# Fitting a minibinder to a ClpS domain

This site poses a mixed chemical problem: it offers strand edges with backbone groups to pair, alongside helices bearing both hydrophobic and charged side chains. The target is a ClpS core domain-containing adaptor protein from Pseudonardiaceae-family bacteria, and the sequence may cover just one domain. Nothing here rests on binding measurements; every structure and outcome is computed.

Target sequence: MVLWDDDINTKATVAFVLHRVVGLPLGKSLDLPAEVDERGVAQVGIFDGLAEAELVAARMQVFGLHSGVVRA

Starting binder: NSYPVLLDSESGEGFLSMKQAFRIARLIDKAVESGKKSAAKVAALARKTREEMSKAGRENGSPAETRRKRRRAAAKLIRALQ

The predicted pose of the binder on its target:
């Protein structure tokens, strides 16, 4: 019971943040937590400007989502 | 140019209430929009804060001590963003 509630709340919270704060489509927002569980990492999005990408990552970090910008 | 943003397996634990997280997210936006801080500087501050909060949870403290450390880390970030 407790473990089930914790797992569901965690994934639901991540999906909510991806959808409402990052602006991803709901379907992708719901799928990304499982992808991260399976692969260890998932791409949230690709942004044209470094400043935009850094802000997205910063917002994610505030909600407890470990994020980073890939720099070439 | 293109800049991917990644989410990794350390994610999924919120250290703050949703209300506090939204407050700080708005402060991040304002700090960058006003020109007060660069996006890179704000991102670095946010990363350091999350790392500090994560570290607090790994220490041999009581839950109350962990909450206190996390609230102090959030307060530092809020002051740095203003």
């Amino acid at each position: 019971m407790v473990l089930w509630d914790d797992d569901i709340n965690t994934k639901a919270t991540v999906a909510f943040v991806l959808h409402r704060v990052v602006g991803l489509p709901l379907g992708k927002s719901l799928d990304l937590p499982a992808e991260v569980d399976e692969r260890g990492v998932a791409q949230v999005g690709i942004f044209d400007g470094l400043a935009e990408a850094e802000l997205v990552a910063a917002r994610m970090q505030v909600f407890g989502l470990h994020s980073g910008v890939v720099r070439a | 140019n293109s800049y991917p943003v990644l989410l990794d397996s350390e994610s999924g634990e919120g250290f703050l209430s949703m209300k506090q997280a939204f407050r700080i997210a708005r402060l991040i936006d304002k700090a960058v929009e006003s020109g007060k801080k660069s996006a890179a500087k704000v991102a670095a501050l946010a990363r350091k804060t999350r790392e500090e909060m994560s570290k607090a949870g790994r220490e041999n403290g009581s839950p109350a001590e962990t909450r206190r450390k996390r609230r102090r880390a959030a307060a530092k970030l809020i002051r740095a963003l203003q």

The 82-residue binder meets the target mainly through one strand, a loop and its first two helices. Each variant is compared with the reference, the best design up to that point.

## 1. Lysine in place of Leu7

Leu7, on the binder's strand, touches target Val36, Met60 and Leu65 and pairs its backbone with Ala42. What happens to binding in the lysine variant?

Result: It likely goes down, so leucine stays. No reliable bound arrangement emerges. A charged amine is presumably costly among these hydrophobic side chains.

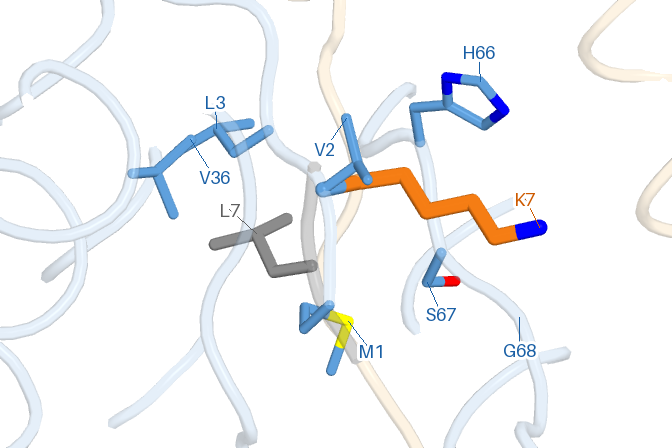
Lysine (orange) in place of binder Leu7 (gray), with target residues including Val36 and His66 in blue. Here and below, any dashes link polar atoms that lie close in one sampled model; only those that persist from model to model count as bonds in the text.

## 2. Serine in place of Phe22, arginine in place of Ala43

Phe22, in the binder's first helix, contacts target Phe16, Val21 and Phe63; Ala43, in its second, touches target Glu54. What happens to binding of the target when the binder carries both substitutions?

Result: Binding probably deteriorates sharply, and neither is kept. The variant cannot be placed with confidence. Losing the aromatic ring may outweigh any attraction between arginine and glutamate, but the two effects cannot be separated.

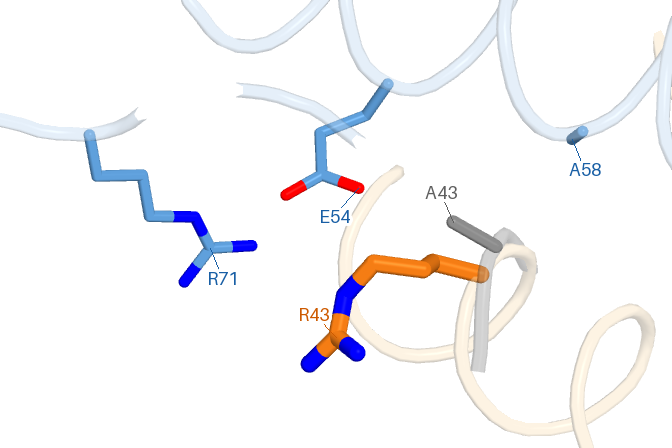
Arginine in place of binder Ala43, overlaid on the reference pose with target Glu54, Ala58 and Arg71.

## 3. Serine in place of Val5

The binder's strand residue Val5 forms backbone hydrogen bonds with target Val44 and Gly45 and rests against Phe47 and Ala53. What does serine do to binding?

Result: It is predicted to impair binding, and valine remains. The bound geometry is uncertain, but a small polar side chain plausibly leaves this hydrophobic space underfilled.

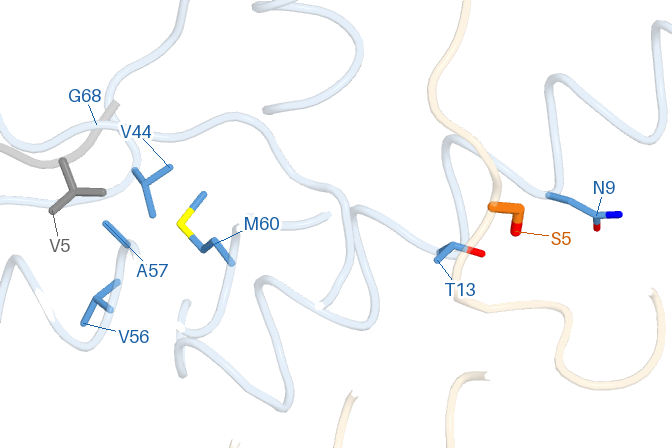
Serine in place of binder Val5, overlaid on the reference pose with target Val44, Val56 and Ala57.

## 4. Glycine in place of Ala46

Ala46, in the binder's second helix, lies against target Ala58. What happens to binding in the glycine variant?

Result: It likely goes down, so alanine stays. There is no dependable model of the complex. Glycine removes the contacting methyl group and tends to loosen helices, and either could contribute.

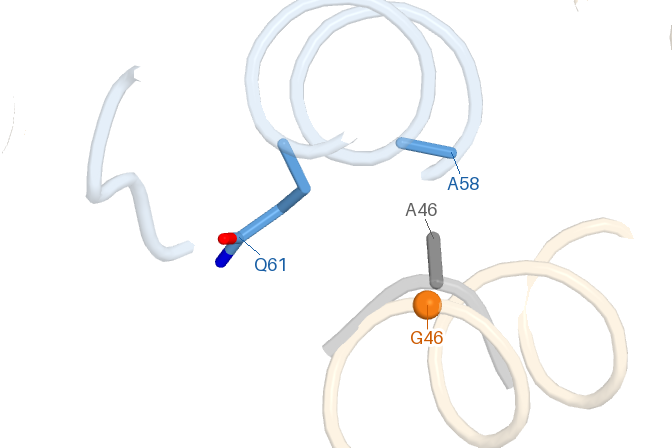
Glycine in place of binder Ala46, overlaid on the reference pose with target Ala58 and Gln61.

## 5. Leucine in place of Ala43

From the second helix, binder Ala43 reaches only target Glu54. What happens to binding when the binder carries leucine here?

Result: Binding probably improves greatly, and this variant becomes the reference. Leu43 spans target Glu54, Ala57 and Ala58. Glu54 also gains a contact with binder Ala39 and a hydrogen bond to the Ala40 backbone, while binder Arg50 loses contact with target Gln61. The larger hydrophobic side chain appears to fill a gap between the helices.

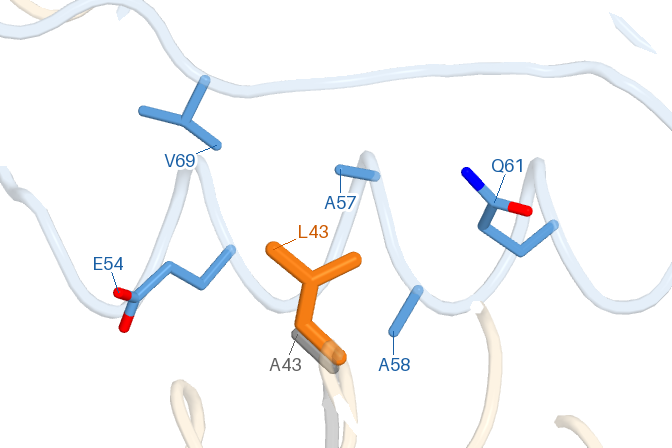
Leucine in place of binder Ala43, with target Glu54, Ala57 and Ala58.

## 6. Valine in place of Ile24

Ile24, in the binder's first helix, touches target Val62. What does shortening it to valine do to binding?

Result: It is expected to leave binding about unchanged, and the reference stands. Valine still reaches Val62, and binder Arg50 gains a hydrogen bond to target His66. Isoleucine's extra carbon seems dispensable.

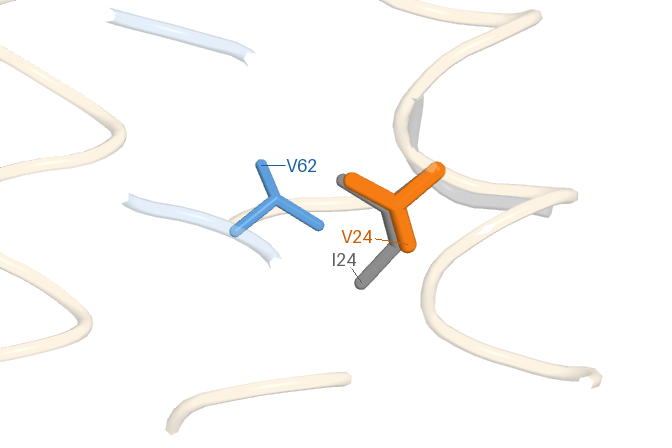
Valine in place of binder Ile24, with target Val62.

## 7. Tyrosine in place of Leu7

Binder Leu7 projects from the strand toward target Val36, Met60 and Leu65. What happens to binding in the tyrosine variant?

Result: It likely stays put, and leucine is retained. Tyrosine keeps the old contacts and adds target Val14, Leu32 and Val44, while binder Gly12 pairs its backbone with target Gly64. The pocket apparently accepts a ring, but the contacts do not explain why no gain follows.

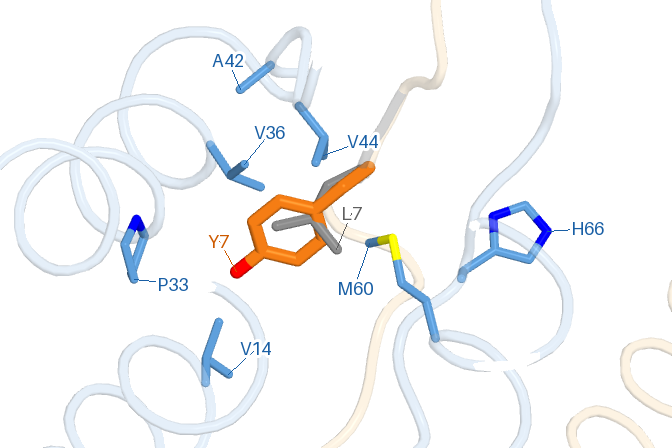
Tyrosine in place of binder Leu7, with target Val14, Val36, Val44 and Met60.

## 8. Methionine in place of Leu43, glutamine in place of Ala46

On the binder's second helix, Leu43 covers target Glu54, Ala57 and Ala58, and Ala46 meets target Ala58 and Gln61. What happens to binding when the binder carries this pair?

Result: Binding probably deteriorates severely, and both are dropped. Met43 misses target Ala57, and Gln46 misses Ala58. Binder Ala40 loses its hydrogen bond to Glu54, and binder Ile28 and Arg47 lose contacts too. Longer side chains may unseat the helix, though neither can be blamed alone.

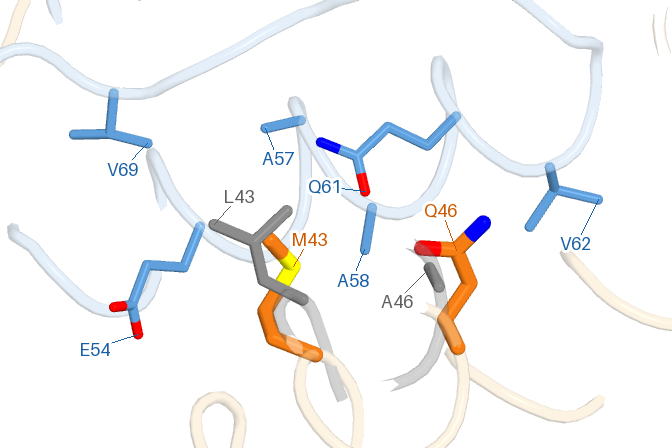
Methionine and glutamine in place of binder Leu43 and Ala46, with target Glu54, Ala57, Ala58 and Gln61.

## 9. Isoleucine in place of Leu7, leucine in place of Ala46

Binder Leu7 sits among target Val36, Met60 and Leu65, while binder Ala46 faces Ala58 and Gln61 on a target helix. What do these substitutions do to binding?

Result: They are predicted to impair it heavily, and neither is kept. No trustworthy pose is found. Isoleucine's branch near the backbone may fit poorly, leucine may crowd the helices, or both.

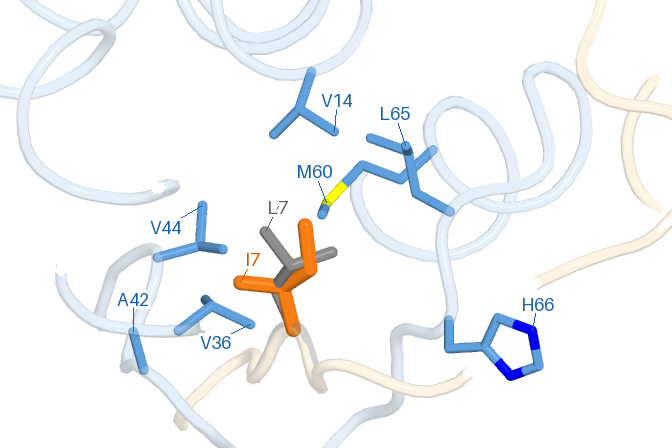
Isoleucine in place of binder Leu7, with target Val36, Met60 and Leu65.

## 10. Tyrosine in place of Val5

In the reference, the binder's strand tucks Val5 against target Phe47, Ala53 and Ala57. What happens to binding in the tyrosine variant?

Result: It likely goes down steeply, so valine stays. Tyrosine loses target Ala53, reaches Val44, Val56, Gly68 and Val69, and hydrogen-bonds to the Ala57 backbone. However, binder Tyr3, Leu7 and Asp8 lose contact with target Asp48, Met60 and Val41, respectively. The ring may make room for itself by displacing its neighbours.

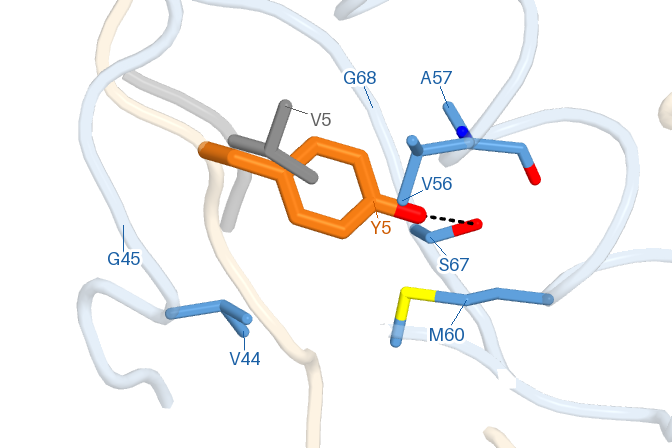
Tyrosine in place of binder Val5, with target Val44, Val56, Ala57 and Gly68.

## 11. Isoleucine in place of Val5, phenylalanine in place of Ala25

Binder Val5 contacts target Phe47, Ala53 and Ala57; Ala25, in the binder's first helix, only grazes target Arg59, Val62 and Phe63. What happens to binding when the binder carries both larger residues?

Result: Binding probably deteriorates greatly, and the reference stands. Ile5 trades target Ala57 for Val44 and Val56, while Phe25 engages target Val21, Arg59, Val62 and Phe63. The binder's loop gains contacts, but its Ile28 loses target Ala58. Either site could be overfilled; the contacts do not settle the cause.

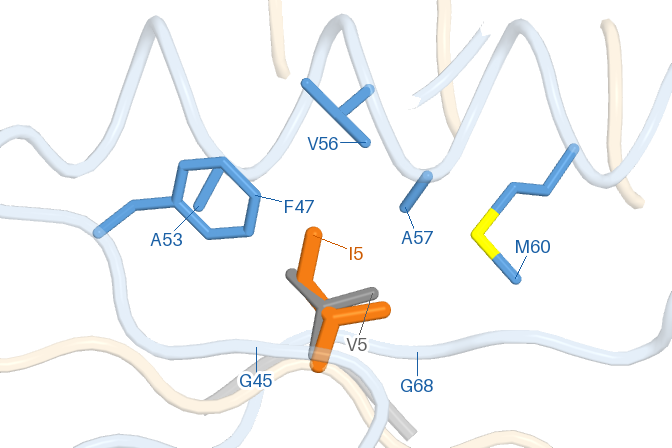
Isoleucine in place of binder Val5, with target Phe47, Ala53, Val56 and Ala57.

## 12. Glutamate in place of Leu6

Leu6, on the binder's strand, lies across target Val41, Gln43 and Val70 and pairs its backbone with Gly68. What does glutamate do to binding?

Result: It leaves predicted binding about unchanged and is not adopted. Only the Gln43 contact disappears. Side chains alternate direction along a strand, so this one may have enough access to water to tolerate a charge.

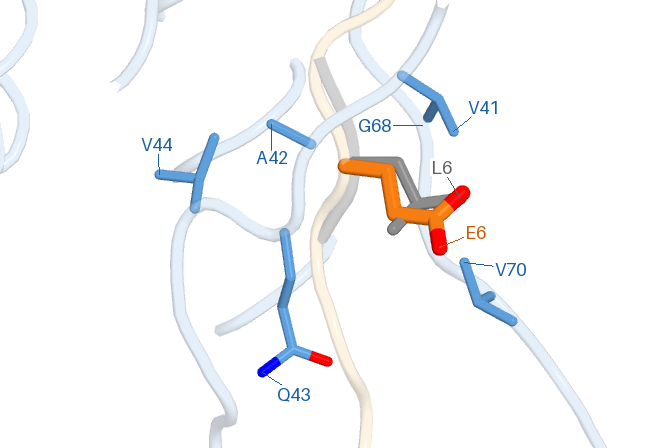
Glutamate in place of binder Leu6, with target Val41, Gln43 and Val70.

## 13. Leucine in place of Ala25

Binder Ala25 scarcely reaches target Arg59, Val62 and Phe63 from the first helix. What happens to binding in the leucine variant?

Result: It likely goes up, making this the new reference. Leucine settles against those residues and target Val21. Covering this largely hydrophobic patch seems to outweigh the contacts lost between binder Ile28 and target Ala58, and between binder Ala39 and target Glu54.

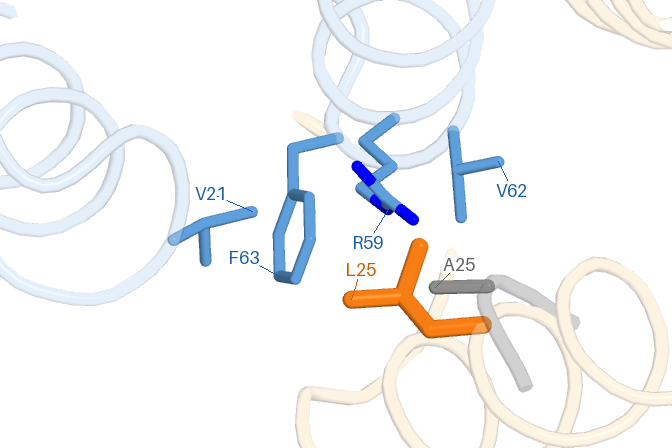
Leucine in place of binder Ala25, with target Val21, Arg59, Val62 and Phe63.

## 14. Glutamate in place of Ala75

Ala75, in the binder's third helix, makes no persistent contact with the target. What happens to binding when the binder carries glutamate here?

Result: Binding probably stays level, and alanine remains. Glutamate also stays clear of the interface, which presumably explains the lack of effect.

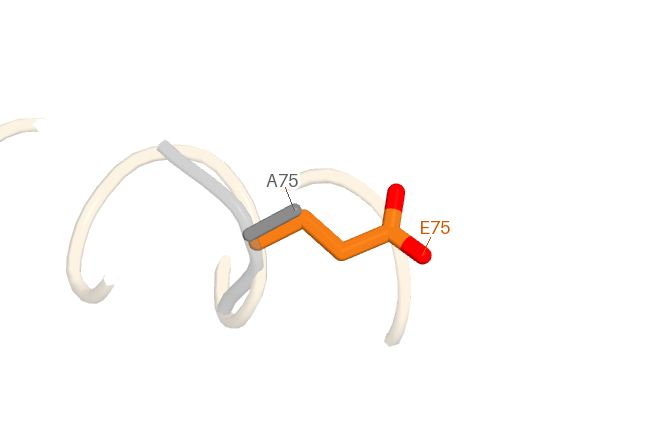
Glutamate in place of binder Ala75, with no target residue near enough to draw.

## 15. Serine in place of Pro4, lysine in place of Arg47

Pro4, on the binder's strand, touches target Gln43, Ile46 and Val70. Arg47, in its second helix, touches target Gln61 and hydrogen-bonds to the Ser67 backbone. What does this pair do to binding?

Result: It is predicted to enhance binding, and both substitutions enter the reference. Ser4 keeps the backbone pairing with target Val70, hydrogen-bonds to Gln43 and touches Ala72. Lys47 retains Gln61 but loses Ser67. Binder Ser2 now pairs with target Ala72 and binder Val5 reaches Val44, although binder Tyr3 loses Asp48. Removing proline may let the strand pair more fully, but neither substitution is tested alone.

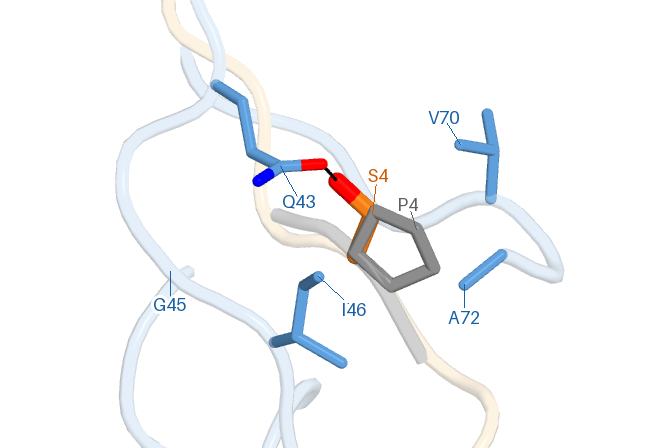
Serine in place of binder Pro4, with target Gln43, Ile46, Val70 and Ala72.

## 16. Glutamine in place of Gly12

Gly12, in the binder's loop, only brushes target Val14 and Gly64. What happens to binding in the glutamine variant?

Result: It likely stays put, so glycine remains. Gln12 pairs its backbone with target Gly64, and binder Glu10 and Glu13 gain hydrogen bonds to target His66 and Thr10, while binder Arg50 loses its bond to His66. The new bonds may do little more than replace bonds to water.

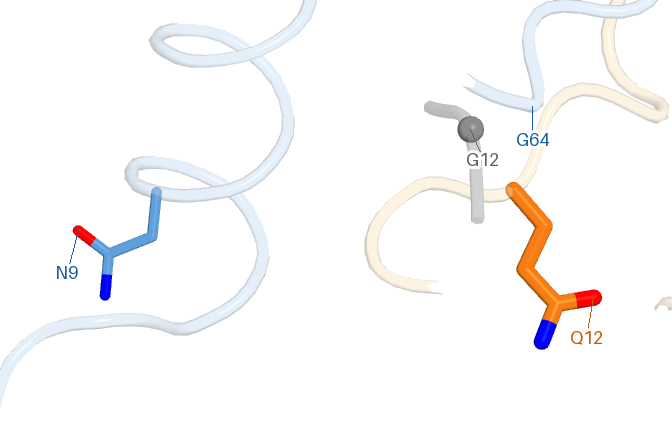
Glutamine in place of binder Gly12, with target Asn9 and Gly64.

## What this target wants from a binder

The best design is variant 15, with serine in place of Pro4, leucine in place of both Ala25 and Ala43, and lysine in place of Arg47. It is predicted to bind far better than the starting binder, with a confidently modelled interface.

Final binder: NSYSVLLDSESGEGFLSMKQAFRILRLIDKAVESGKKSAAKVLALAKKTREEMSKAGRENGSPAETRRKRRRAAAKLIRALQ

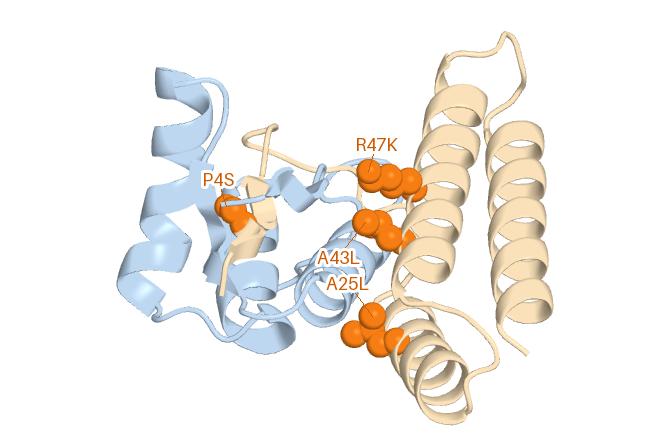
The final complex, with the target pale blue, the binder pale orange and side chains changed from the start as orange spheres.

The predictions favor a binder strand, spanning roughly positions 2 to 7, that pairs with target backbone on both sides. Valine suits position 5 better than serine or tyrosine. Position 7 accepts leucine or tyrosine but disfavors lysine, whereas position 6 tolerates glutamate. Ser4 and Lys47 are supported only as a pair.

On the binder's helices, the predictions favor leucine at 43, against target Glu54, Ala57 and Ala58, and at 25, against target Arg59, Val62 and Phe63. Binder Met18 and Phe22 add hydrophobic cover around that same Phe63, and binder Asp29, never varied, forms a salt bridge with Arg59. Alanine is the safest choice at 46: glycine lowers predicted binding, as do both paired variants with larger residues there.

Overall, the predictions favor filling hydrophobic gaps with side chains of matching size, while avoiding buried charge and bulk that disturbs neighbouring contacts.